# Fitting a minibinder to the loops of a clostridial cupin

A site built largely from loops poses a mixed chemical problem. Nonpolar side chains lie beside polar ones and exposed backbone groups, so a binder must cover the former while replacing the hydrogen bonds that the latter would otherwise make with water. The target here, a cupin from Clostridia, presented such a surface to a 74-residue minibinder.

Target sequence: MEIKNVNDSIVFNDNTFTKRVLFAANDVLSFVLNMKRGHVLPVHKHENTSLVMIVLSGGGEIQINDEVEKLTKGSVVYAKGEDDFSIPSVTEDMTIYVTISPNPTNQLYSKEIG

Starting binder sequence: DTKEELKKMYKKLKKRIFKEIYKDGYKEPKKVKFVMKSNNYYWFLFELEDGDRVYVEYNAKSDKINVFPAEAIQ

A model of the two together, with the target as the first chain:
Amino acid sequence: MEIKNVNDSIVFNDNTFTKRVLFAANDVLSFVLNMKRGHVLPVHKHENTSLVMIVLSGGGEIQINDEVEKLTKGSVVYAKGEDDFSIPSVTEDMTIYVTISPNPTNQLYSKEIG
Amino acid sequence: DTKEELKKMYKKLKKRIFKEIYKDGYKEPKKVKFVMKSNNYYWFLFELEDGDRVYVEYNAKSDKINVFPAEAIQ
Repeated sequence: MEIKNVNDSIVFNDNTFTKRVLFAANDVLSFVLNMKRGHVLPVHKHENTSLVMIVLSGGGEIQINDEVEKLTKGSVVYAKGEDDFSIPSVTEDMTIYVTISPNPTNQLYSKEIG
Repeated sequence: DTKEELKKMYKKLKKRIFKEIYKDGYKEPKKVKFVMKSNNYYWFLFELEDGDRVYVEYNAKSDKINVFPAEAIQ
């Protein structure tokens, strides 16, 4: 059993978002994403995976393909790996728990950001 | 037009961007894609000569350039 607390991974950087990896195994990648107001997560894909995320605090907008939706505390999002995924707008400092299955990276790229 | 803004910013920053890519030990960029502009952030994606890809972020407010391996953006 591995157990962690997301509160230990809440850290913000003024210049860009942060990423803190909680679990990295072959069948799962999970991390905490922290974005200050005005930060951007650029458009990208998670080919051959499923993504589920939950907003733990704050808010902004998420874009999946051409659809834009508002994020608030408690928002749960499912995205398929084929979808274009971005967070184009953060309106209140936002912390997001993300899980991606299977793990789209090798262990060398499970690095922290920020 | 967002694509024109990205192109204009790339022309202005190209030498600085390539310097940061090389500083991190990456190979020479072959292709650039203009990814998005939102707020003060400009995002580019480069395909390198060895087939690796990197995202580059420019923050116009702080005037900072960051390079990320593409797999780090999730």

All structures and binding effects described here were predicted by a model, and none is an experimental observation.

The binder met the target with four strands, their connecting loops and a C-terminal tail. Each design introduced one or more replacements into the parent sequence, meaning the best design up to that point.

## The tail and the adjoining sheet

The first design, A72L, left predicted binding essentially unchanged. Alanine in this tail position had hydrogen-bonded to target K19 through its backbone, and leucine kept that bond while reaching target K111. Binder Q74, however, lost its packing against target H46, so gain and loss may have cancelled. The parent sequence kept alanine.

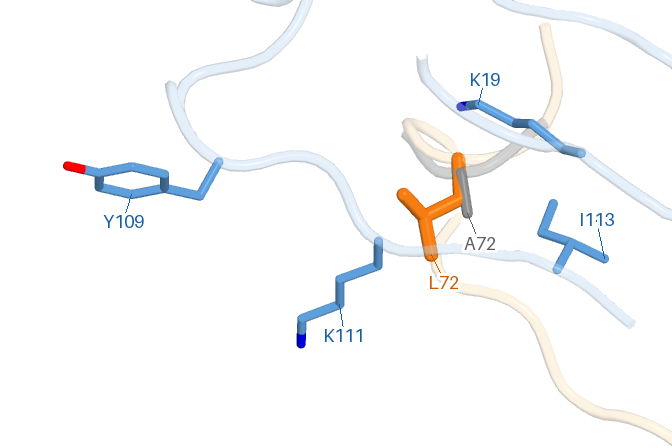
A72L is shown near target K19, Y109, K111 and I113, with the old side chain gray, the new one orange and target residues blue. Here and below, any dashes link polar atoms that lie close in one sampled model; the discussion ignores those that don't recur across predictions.

With I73S, predicted affinity fell sharply. The tail isoleucine had rested against the rings of target P42 and H44, whereas the serine design could not be placed reliably on the target. A small hydroxyl-bearing side chain probably offered too little nonpolar surface to hold the tail there, and it was not retained.

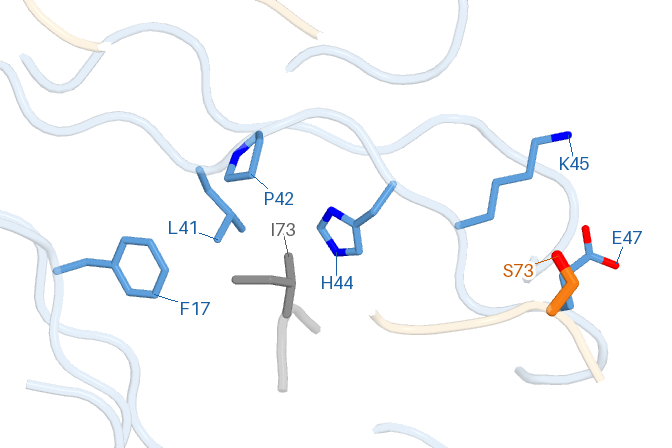
I73S is laid onto the earlier design's pose, beside target F17, L41, P42 and H44.

V35K+N59H+A72Q made the binder much less likely to bind, by the model. In the parent sequence, V35 on the first strand touched target V43, N59 on the third hydrogen-bonded to the backbone and side chain of target N15, and A72 bonded to target K19. The new design had no dependable bound arrangement. A charge beside the target valine or a disturbed asparagine pairing could have been responsible, but the effects were inseparable, and all three replacements were dropped.

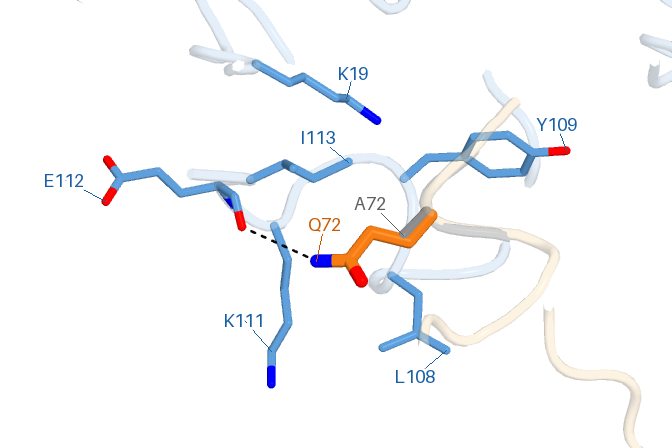
A72Q is shown with target K19 and nearby residues including Y109, K111 and I113.

The design E57A+K64M+Q74M was predicted to weaken binding. On the third strand, alanine gave up the hydrogen bond from E57 to target T16, while on the fourth, M64 lay against target N15 as lysine had. At the tail's end, Q74 had contacted target F31, H46 and I100 and made backbone bonds to H44 and H46; methionine instead met F31, L51 and F85. Other tail residues gained contacts, but binder V35 left target V43 and binder N59 lost its bond to the N15 backbone. The new packing perhaps failed to repay the lost hydrogen bonds, and the parent sequence stood.

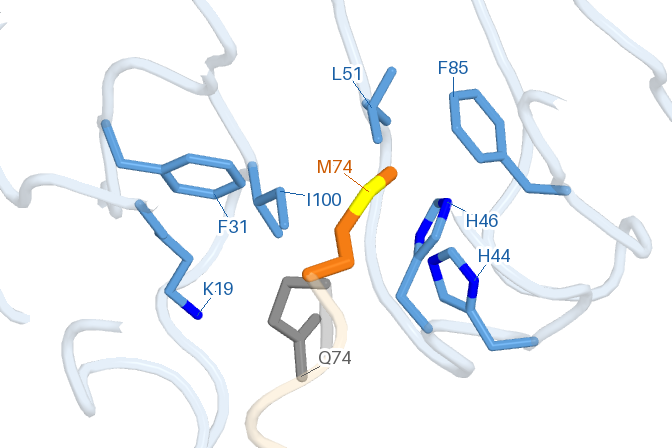
Q74M is shown among target F31, H44, H46, L51, F85 and I100.

## The strands over the valine and proline patch

For M36F+Y55E, predicted binding was far weaker. M36 on the first strand had fitted against target V40, P42 and P88, while Y55 on the third covered P42 and hydrogen-bonded to the backbone of target V43. The model found no convincing placement for this design, which was discarded. A rigid ring may have fitted less well than flexible methionine, or a carboxylate may have been costly to bury against proline.

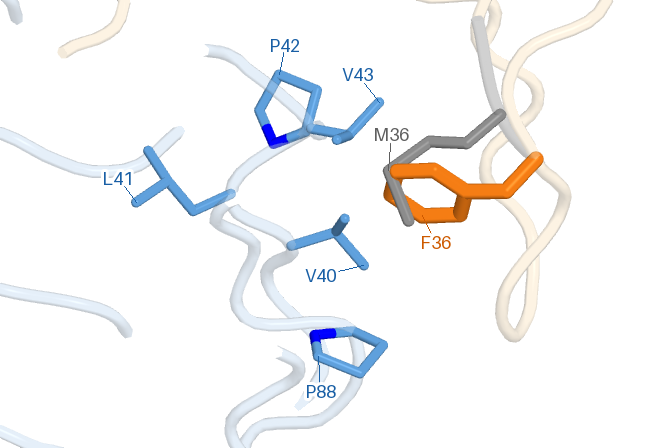
M36F is shown beside target V40, L41, P42, V43 and P88.

With W43F, predicted affinity rose. Tryptophan on the second strand had touched target F17 and P42; phenylalanine lay against V40 and P42, and binder M36 additionally reached target V43. The smaller ring plausibly let the sheet settle more closely onto this nonpolar patch. Because the replacement was made alone, the gain could be assigned to it, and this design became the parent sequence.

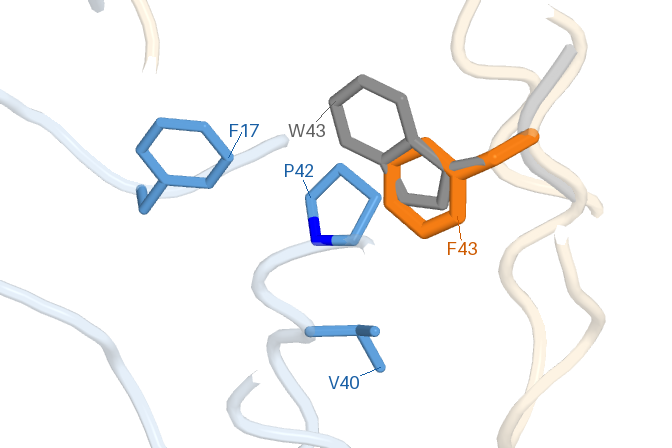
W43F is shown with target F17, V40 and P42.

S38I was predicted to weaken binding. Serine on the first strand had touched target V40 and hydrogen-bonded to the backbone of target P88. Isoleucine contacted both residues but had no hydroxyl for that bond, and binder M36 lost its contact with P88. The added bulk seemed to take over a neighbour's contact at the price of a hydrogen bond, so serine stayed.

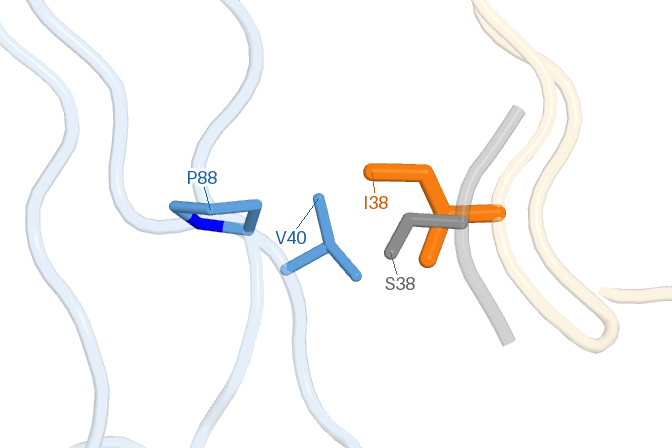
S38I is shown with target V40 and P88.

## The asparagine contacts and the tail

The N59Y+E71Y design was less likely to bind, by the model. Tyrosine at position 59 leaned on target N15 without the hydrogen bonds that asparagine had made, and binder Y41 also came to rest against N15. In the tail, position 71 exchanged target N106 and Y109 for T105 and K111. The lost polar pairing was a plausible cause, although neither replacement was tested alone. Neither was kept.

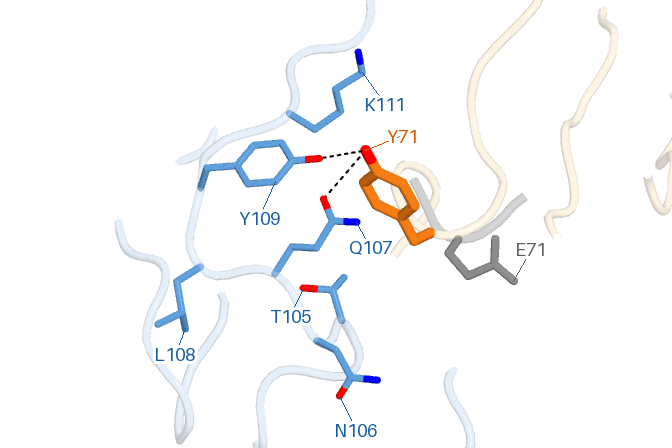
E71Y is shown near target T105, N106, Y109 and K111.

Predicted binding was weaker with I73T. In the current parent sequence, isoleucine spanned target F17, L41, P42 and H44. Threonine touched only H44, although its backbone also hydrogen-bonded to that residue. Together with the serine result, this suggested that the position needed nonpolar bulk, which branching alone did not supply. Threonine was set aside.

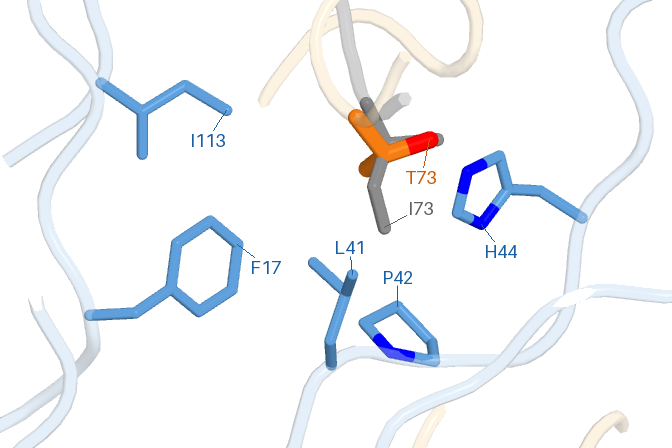
I73T is shown among target F17, L41, P42, H44 and I113.

For Y41T+N59Q, predicted affinity fell. Y41 on the second strand had covered target H39 and V40 and bonded to the backbone of target N15, whereas threonine reached only V40. Glutamine at position 59 kept the bond to the N15 backbone but lost the one to its side chain. Binder N66 gained a bond to N15, while binder S62 and K64 lost hold of it. Either the missing ring or the rearranged polar network could have explained the result, and the parent sequence was unchanged.

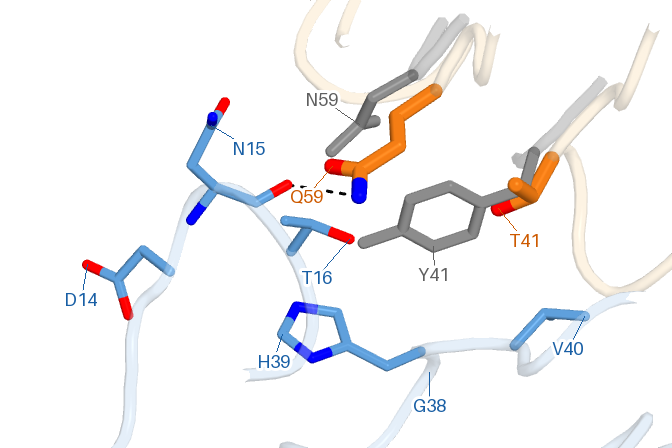
Y41T+N59Q is shown with target D14, N15, T16, G38, H39 and V40.

F68I+I73L was predicted to strengthen binding. F68 on the fourth strand had only grazed target F17 and I113, whereas isoleucine sat firmly against F17. Leucine at position 73 kept contact with F17 and H44, gave up L41 and P42, and added a backbone hydrogen bond to H44. Threonine had made that bond too, so a better nonpolar fit around F17 seemed the likelier explanation. The credit belonged to the pair, and both entered the parent sequence.

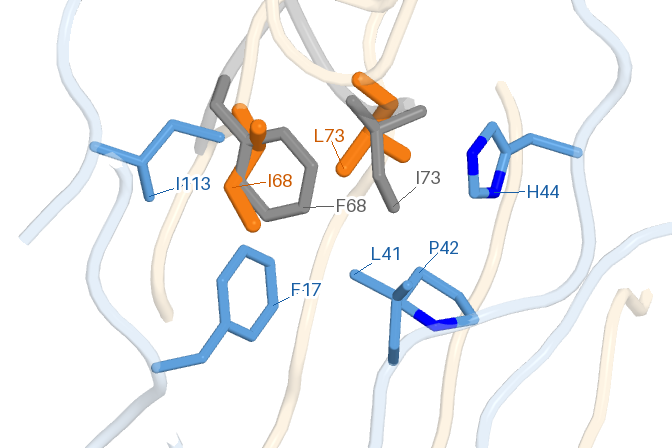
F68I+I73L is shown with target F17, L41, P42, H44 and I113.

## The rim and the surrounding surface

Y41F+E71K made no appreciable difference to predicted binding. Phenylalanine lost the tyrosine's bond to the backbone of target N15 but still covered target H39 and V40, suggesting that the ring mattered more than the hydroxyl. Binder position 71 remained marginal, brushing target T105 and Q107 as glutamate and Y109 as lysine. The pair was not carried forward.

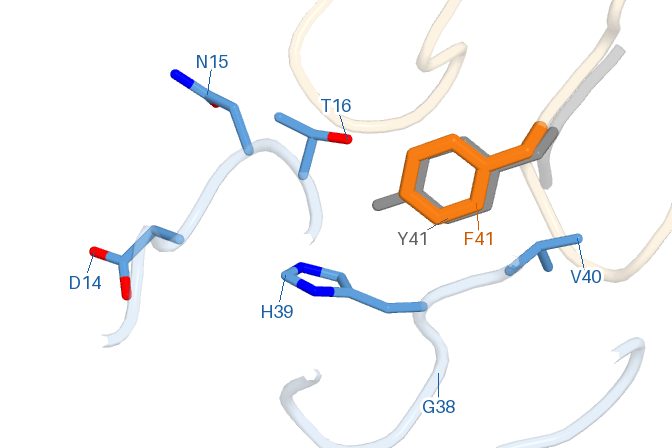
Y41F is shown near target N15, G38, H39 and V40.

With F46I, the design was about as likely to bind as before, by the model. Neither side chain at this second-strand position made lasting contact with the target, which was consistent with the neutral result. Phenylalanine remained.

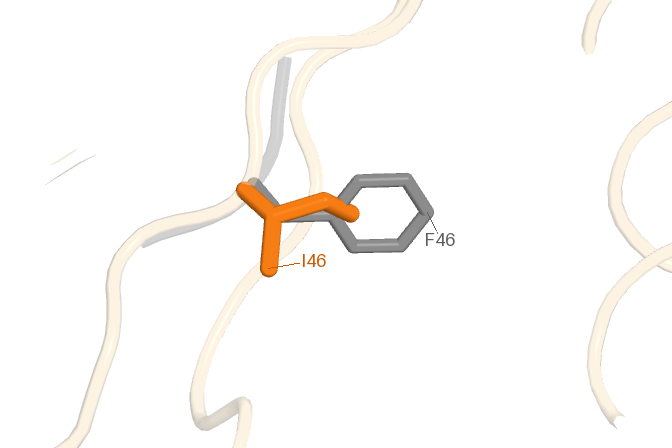
F46I is shown with no target residue close enough to be drawn.

Predicted affinity held steady with E71H. Glutamate had skimmed target T105 and Q107, and histidine only skimmed T105. Binder L73 gained contact with target P42, without evident benefit. Position 71 appeared to contribute little, and the parent sequence kept glutamate.

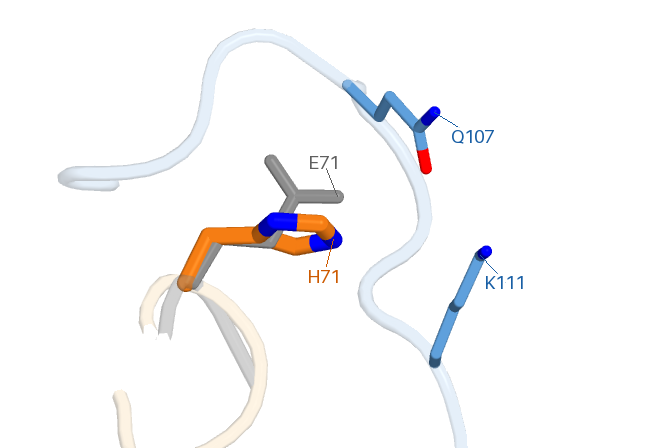
E71H is shown near target Q107 and K111.

For D1S+A60V+K64I, predicted binding was stronger. Binder loop positions 1 and 60 had no persistent target contact before or after, and I64 lay against target N15 as lysine had, so the contacts did not explain the gain. Isoleucine favors strand conformations and might have steadied the fourth strand, but no design isolated that effect. All three replacements joined the parent sequence.

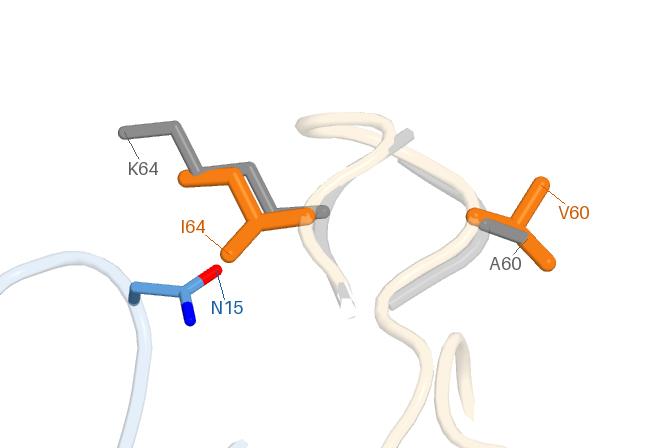
A60V+K64I is shown with target N15.

E47K left predicted binding about where it had been. This second-strand position engaged the target as neither glutamate nor lysine, which probably explained why reversing its charge mattered so little. The replacement was not adopted.

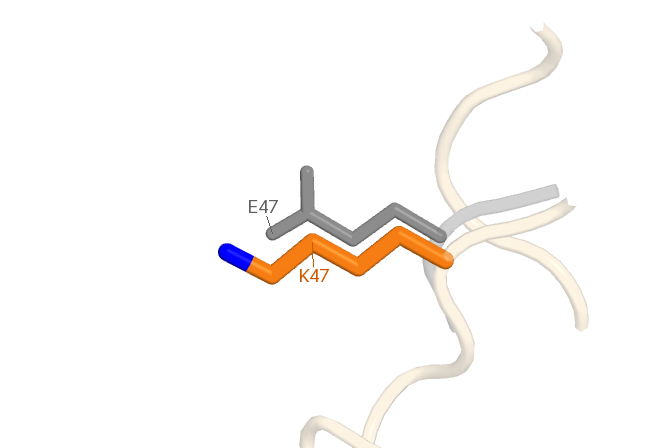
E47K is shown with no target residue near enough to appear.

## The interface as a whole

The best design carried D1S+W43F+A60V+K64I+F68I+I73L. Its predicted binding was far stronger than that of the starting binder, and its interface was modelled with confidence.

Final binder sequence: STKEELKKMYKKLKKRIFKEIYKDGYKEPKKVKFVMKSNNYYFFLFELEDGDRVYVEYNVKSDIINVIPAEALQ

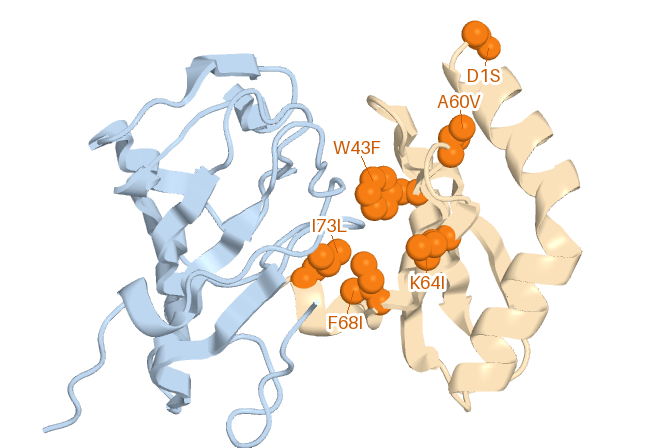
The whole final complex is shown with the target pale blue, the binder pale orange and side chains that differ from the start as orange spheres.

The predictions favored a closely fitted nonpolar centre. Binder M36, F43 and Y55 covered the patch around target V40 and P42, with phenylalanine preferred to tryptophan at position 43, and an aromatic ring at binder position 41 lay over target H39 and V40. Target F17 was best served by aliphatic side chains, with binder I68 and L73 together.

Around that centre, the predictions favored keeping polar partners: binder S38 for the backbone of target P88 and, on evidence from combined replacements only, binder E57 for target T16 and N59 for target N15. Binder positions 46, 47, 71 and 72 tolerated some change. The replacements to avoid, by the model, were small polar side chains at position 73, nonpolar bulk at position 38, and combinations that disturbed N59 or brought charge onto the valine and proline patch.